# An antibody Fv against a Corynebacterium ABM domain-containing protein

Target, the ABM domain-containing protein: MSKIVFHCLVKPTESEALAEAFRTKLSEFDRAGRVSDVAVSVASADTDAQLVEQWERENPKEPLGERKVFRYLLSFDQHGGSLNELAMDLSELLTPRAELPPDPVLREFDELLESVATYPWNVAVFR

Starting Fv, numbered sequentially along each chain: VH: DVKLVESGGGLVKPGGSLKLSCAASGFTFDRYFMSWVRQTPEKRLEWVAIISHDGDGPYYSDSVKGRFTISRDNAKNTLYLQMSSLKSEDTAMYYCTRLDLNLDKKKLKPYWGQGTSVTVSS VL: DIQMTQSPASLSASVGETVTITCRASGNIYNKLAWYQQKQGKSPQLLVYNANRLADGVPSRFSGSGSGTQYSLKINSLQPEDFGSYYCQHQFGIFTTFGGGTKLEIK

Here is the predicted structure of the unmutated complex.
């Protein structure tokens, strides 16, 4: 039984939608034969100071509001492959990759190169 | 200015023990995960241990698990690494680092101390 | 679980040349890769994060590229201050692993 734990700083009203997004993605992996016996649970968790600091840094004009840290426990039997790779694939739900500008001059502007996570988050992986 | 200063390194015999310290300043210490990374004489970089901002959830590389204990004292802004059952392959420069676990941040800048040297030889 | 293979282990080049250092991951790391420079007697310093983004203050002659399992650091118009060692690092959450390093010597 493998476990992946995501901590995500989200509004309480969005917490179940994110859990369902994880379930949908894991169902795709199940259909592909990469995992079985998938379960996703979500619960509120203690505030992670780094997640709050990330919010403040990336959103200086928007207060934290009702956002709080939720813990998403993803558990499954894995059928080969790297658990770390699977966790990274799942994390694409949280941080869509920004496209690089084709113009090299524009690439010198750091703000055009930044991608922004949908939520502040972190991850831990267990076998 | 973020500043990390390691101390406590030295020469020790195999099977011995040593406790490293890292004094932190210039940031709110209890808001950050901290880690130890070592550089071997062959210049390979290896992570050693990570500890959460409140001291919960310590994590270890397989090579040190069961022998090393990472800890922190947030009142003293100090990170520790208790090493025991030392082996010759533990010989390295040990660096204290401040982690940022936010993966896609524009200002992801790990801060490293100057290192403290540990030599394990008979 | 993820292993990083960095090449070459050492490299000699002249000022003004372009050099490329590569890292291969044993599995897809989804651009979760950084490049570090380490000058003799100093701790490593971040050059590139997320495979292709320059850290603050890093000259534009440095660039990172790649995806999947193959990544590169390119140094255009090599300068004398670029002498040192270079490391790739994969980091995802608490998981961290380093490439074996590349020693860059200036002729």

All structures and effects are computed, not measured, with each outcome resting on an assessment of a predicted interface.

## The rim and CDR-L1

The first step paired heavy-chain Y32I (CDR-H1) with light-chain Y49N (framework), replacing tyrosines hydrogen-bonded to target Glu53 and Glu114, respectively. Predicted affinity was essentially unchanged, and the starting design remained the current lead. Ile32 only grazed target Gln50 and Asn49 made no steady contact, suggesting that neither bond was essential.

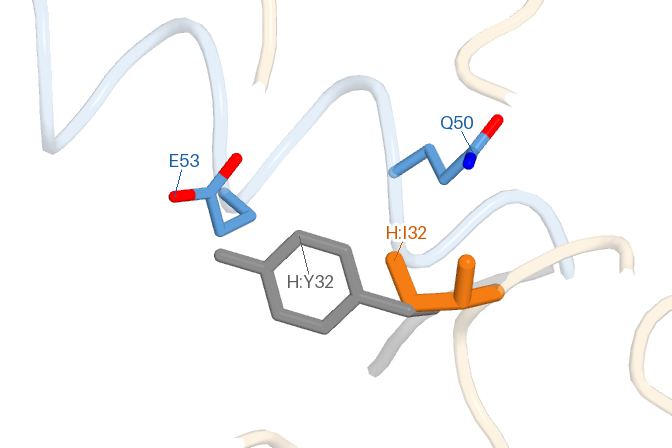
Heavy-chain Y32I near target Gln50 and Glu53, with the old side chain gray, the new orange and target residues blue. The close-ups each come from a single predicted structure, whose polar contacts are dashed; the discussion ignores those that don't recur across predictions.

Next came light-chain N28V/Y30K/N31K/F95L. In CDR-L1, Asn28 touched target Glu85, Tyr30 lay against helical Glu85, Met88 and Glu92, and Asn31 had no steady partner; Phe95, in CDR-L3, touched target Asn84. Binding was predicted to stay about level, so none was kept. Lys30 formed salt bridges with target Asp89 and Glu92, but Val28 lacked the backbone hydrogen bond to Glu85, so gains and losses may have cancelled.

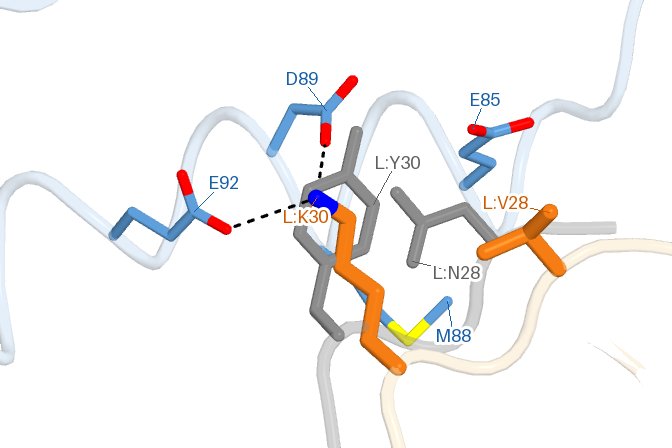
Light-chain Y30K and N28V beside target Glu85, Met88, Asp89 and Glu92.

## CDR-H3 and CDR-L3

Heavy-chain L101F was combined with light-chain L54D/F92Y. Leu101 rested on target Asn122, Leu54 (CDR-L2) had no steady contact, and Phe92 nestled among target Ala87, Met88, Ser91, Trp121 and Val123. The variant was predicted to bind worse. It could not be placed reliably, so no contacts explain why.

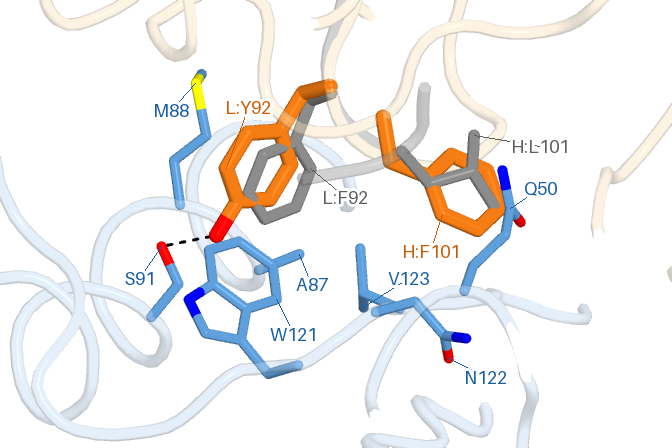
Light-chain F92Y and heavy-chain L101F, with target residues including Met88, Trp121 and Asn122.

Heavy-chain D100G/L101F changed the same leucine and an aspartate that brushed target Gln50. This was predicted to impair binding severely, again with no dependable model of the complex. Phenylalanine may be too bulky here, and glycine may loosen the loop, but neither was tested alone.

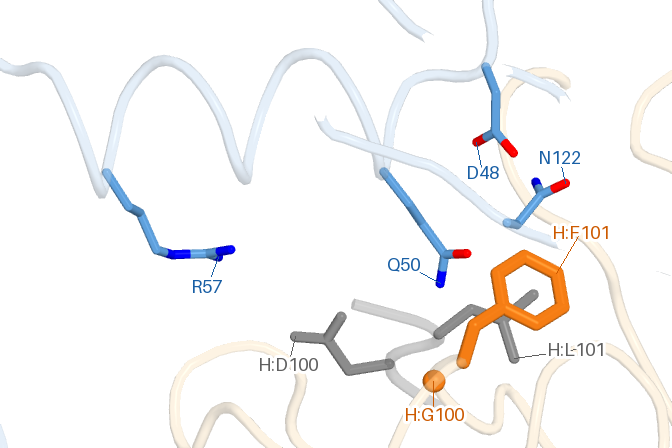
Heavy-chain D100G/L101F near target Asp48, Gln50, Arg57 and Asn122.

## Around target Asp48 and the Met88 helix

Heavy-chain F33Y/S52R/G57E followed. Phe33 (CDR-H1) skimmed target Asp48 and Gln50, while Ser52 and Gly57 (CDR-H2) had no steady partners. The swaps were predicted to strengthen binding and entered the current lead. Tyr33 hydrogen-bonded to Asp48 and, through its backbone, to Gln50; Arg52 just reached Asp48, and Glu57 stayed free. A hydroxyl plausibly suits this acidic loop, though its contribution was not isolated.

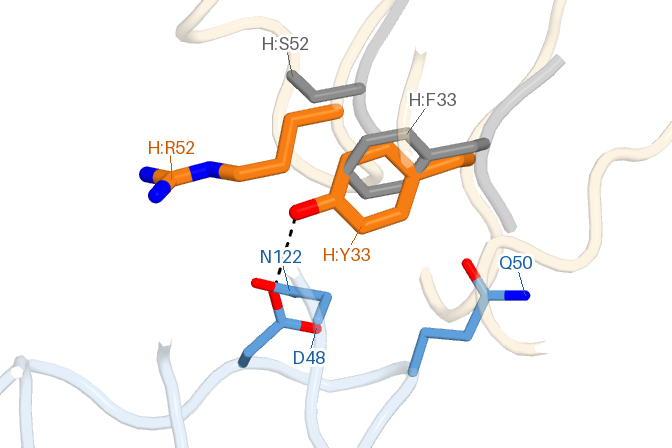
Heavy-chain F33Y/S52R near target Asp48, Gln50 and Asn122.

Heavy-chain Y32M and light-chain F92M replaced a ring against target Glu53 and the ring in the patch around target Trp121. Predicted affinity was lower. Met32 still touched Glu53, whereas Met92 kept only target Met88 and Val123. A flexible chain probably covers this largely hydrophobic surface less fully than a ring.

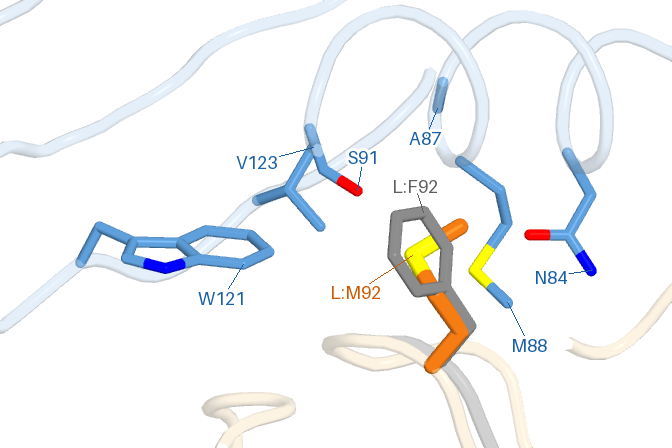
Light-chain F92M among target Ala87, Met88, Ser91, Trp121 and Val123.

Light-chain N31I/L54H altered an asparagine grazing target Arg97 and a leucine without steady contacts. It was predicted to weaken binding. Neither new residue engaged the target, and heavy-chain Arg31 lost its hold on target Gln50, Glu53 and Glu56, a distant effect that local contacts do not explain.

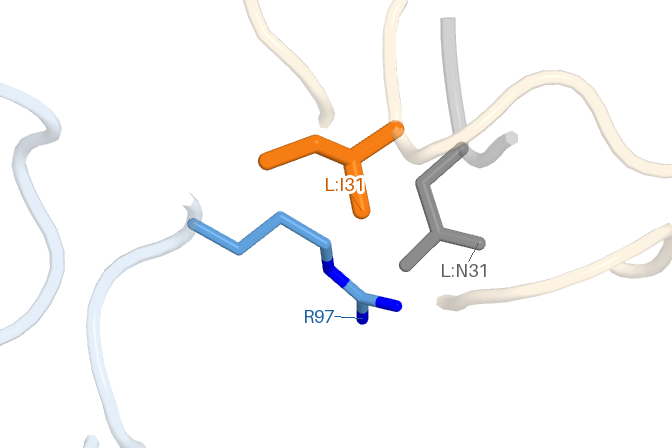
Light-chain N31I near target Arg97.

Another step joined heavy-chain D54N/K106F/K107Y to light-chain Y30R. Asp54 (CDR-H2) and Lys107 (CDR-H3) had no steady partners, Lys106 brushed target Arg57 and Glu114, and Tyr30 lay against target Met88, Asp89 and Glu92. The design was predicted to bind more tightly and became the current lead.

Asn54 hydrogen-bonded to target Asp46, Tyr107 settled along helical target residues Gln54, Arg57 and Glu58, and Phe106 made no steady contact. Arg30 kept Met88 and formed salt bridges with Asp89 and Glu92. Lysine had made those bridges without a net gain, so the heavy-chain swaps may well have contributed.

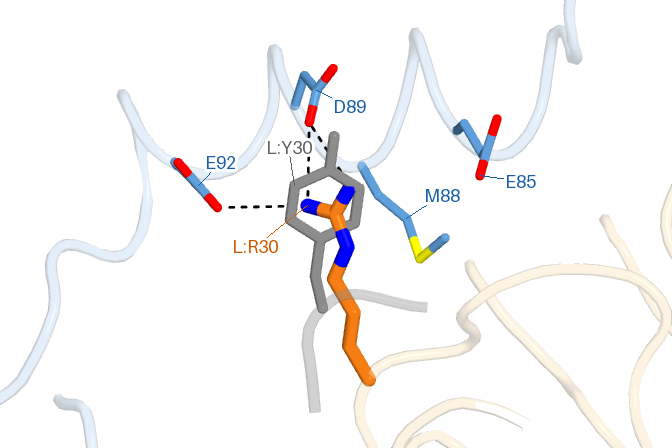
Light-chain Y30R beside target Glu85, Met88, Asp89 and Glu92.

Heavy-chain Y33V/D56N replaced the tyrosine, by then hydrogen-bonded to target Asp48 and Asn122, and a CDR-H2 aspartate near the like-charged target Asp46. Weaker binding was predicted. Val33 merely brushed target Gln50, and Asn56 hardly met Asp46. Losing the tyrosine's bonds probably outweighed any relief of repulsion.

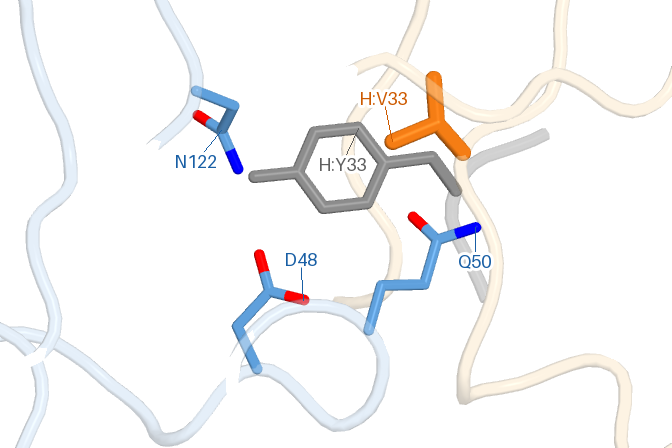
Heavy-chain Y33V near target Asp48, Gln50 and Asn122.

## Target Gln50 and the Val125 strand

In heavy-chain Y32M/L101P, the outgoing tyrosine touched target Gln50 and hydrogen-bonded to Glu53, while the leucine rested on target Asn122. The pair was predicted to impair binding. Met32 only skimmed Gln50, and Pro101 touched Gln50 instead of Asn122. Since a variant with Ile32 had been tolerated, proline's constraint on CDR-H3 is a plausible cause.

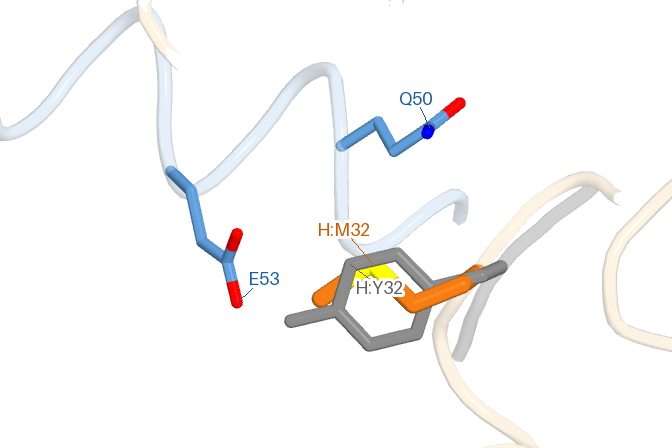
Heavy-chain Y32M near target Gln50 and Glu53.

Heavy-chain L99E (CDR-H3) came with light-chain G93S (CDR-L3). Leu99 then had no steady contact, and Gly93 grazed target Val123. Predicted affinity was higher, and both joined the current lead. Ser93 lay against target Val125, while Glu99 found no steady partner. A small side chain may fill space beside this strand, although heavy-chain Arg52 and His53 also gained contacts with target Asp46.

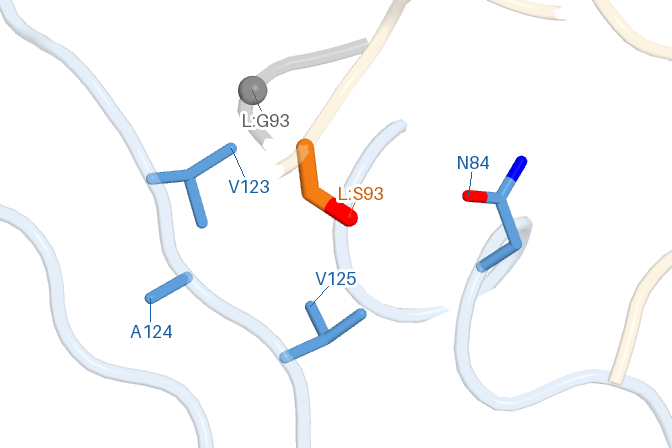
Light-chain G93S beside target Asn84, Val123, Ala124 and Val125.

## The acidic patches and CDR-L3

Heavy-chain R31W/R52K with light-chain R30N replaced three arginines. Arg31 touched target Ala49; Arg52 hydrogen-bonded to target His7 and the Asp46 backbone and paired with Asp48; Arg30 bridged target Asp89 and Glu92. The variant was predicted to bind far worse, and its position on the target was uncertain. Removing positive charge opposite acidic surfaces is a likely reason, but no single swap can be blamed.

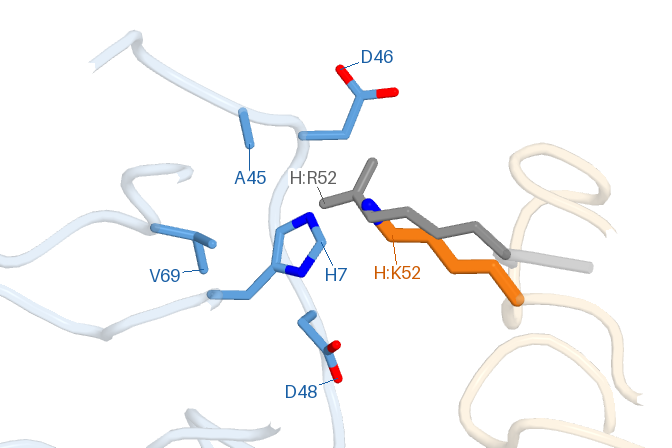
Heavy-chain R52K near target His7, Asp46 and Asp48.

Heavy-chain H53T accompanied light-chain I29V/F92L. His53 (CDR-H2) lay against target Asp46 and Asp48, Ile29 (CDR-L1) brushed target Asn84 and Met88, and Phe92 covered the Trp121 patch. Predicted affinity fell sharply. Thr53 made only glancing contacts, Val29 had no steady ones, and Leu92 touched Asn84 and Met88 but lost target Ala87, Trp121 and Val123. Smaller side chains probably left both regions underfilled.

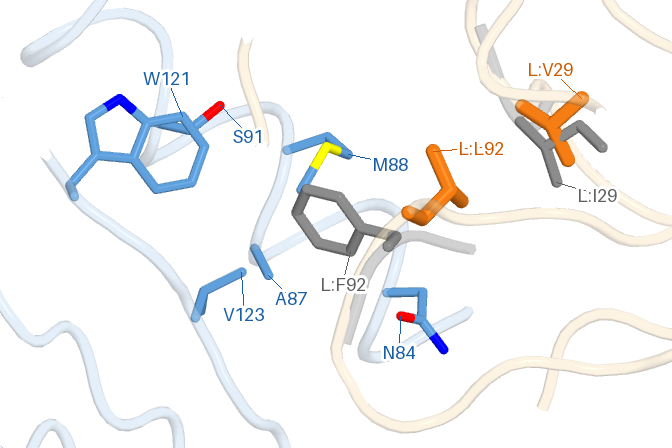
Light-chain I29V/F92L with target Asn84, Ala87, Met88, Trp121 and Val123.

Heavy-chain K109R and light-chain F95M changed a CDR-H3 lysine without steady contacts and a ring that only skimmed target Val125. They were predicted to improve binding and were kept. Arg109 stayed free, while Met95 lay against target Ala124 and Phe126, and neighboring light-chain Ile94 reached target Asn122. Methionine's flexibility may suit this strand, though it was not tested alone.

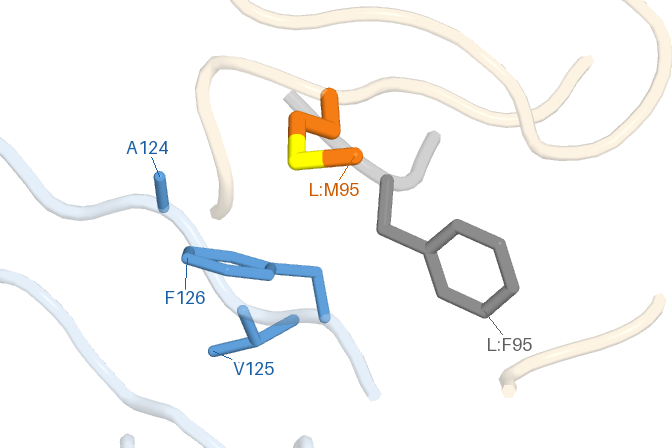
Light-chain F95M beside target Ala124, Val125 and Phe126.

## What the target wants

The best design carried heavy-chain F33Y/S52R/D54N/G57E/L99E/K106F/K107Y/K109R and light-chain Y30R/G93S/F95M. It had a confidently modelled interface and was predicted to bind far better than the start.

Its sequence: VH: DVKLVESGGGLVKPGGSLKLSCAASGFTFDRYYMSWVRQTPEKRLEWVAIIRHNGDEPYYSDSVKGRFTISRDNAKNTLYLQMSSLKSEDTAMYYCTREDLNLDKFYLRPYWGQGTSVTVSS VL: DIQMTQSPASLSASVGETVTITCRASGNIRNKLAWYQQKQGKSPQLLVYNANRLADGVPSRFSGSGSGTQYSLKINSLQPEDFGSYYCQHQFSIMTTFGGGTKLEIK

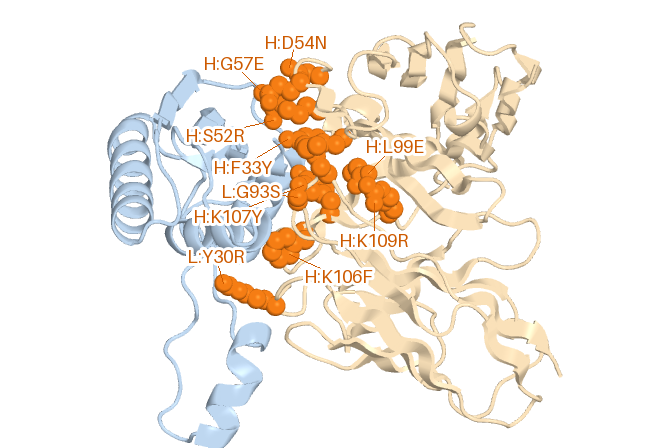
The final complex, with the target pale blue, the binder pale orange and side chains differing from the start as orange spheres.

Because swaps came in groups, single-position preferences remain inferences. Around target Asp46 and Asp48, the predictions favor hydrogen-bond donors and positive charge: heavy-chain Tyr33, Arg52, His53 and Asn54. Nearby, heavy-chain Glu57 ended up paired with target Arg71, and Tyr107 hydrogen-bonded to target Asn122.

On the Met88 helix, they favor light-chain Phe92 for the hydrophobic patch shared with target Trp121 and Val123, and light-chain Arg30 opposite target Asp89 and Glu92. The adjoining strand appears to suit small, polar Ser93 and flexible, nonpolar Met95 from the light chain.

The predictions argue against replacing light-chain Phe92, putting phenylalanine or proline in place of heavy-chain Leu101, shrinking heavy-chain Tyr33 or His53, and stripping positive charge from positions facing the acidic patches.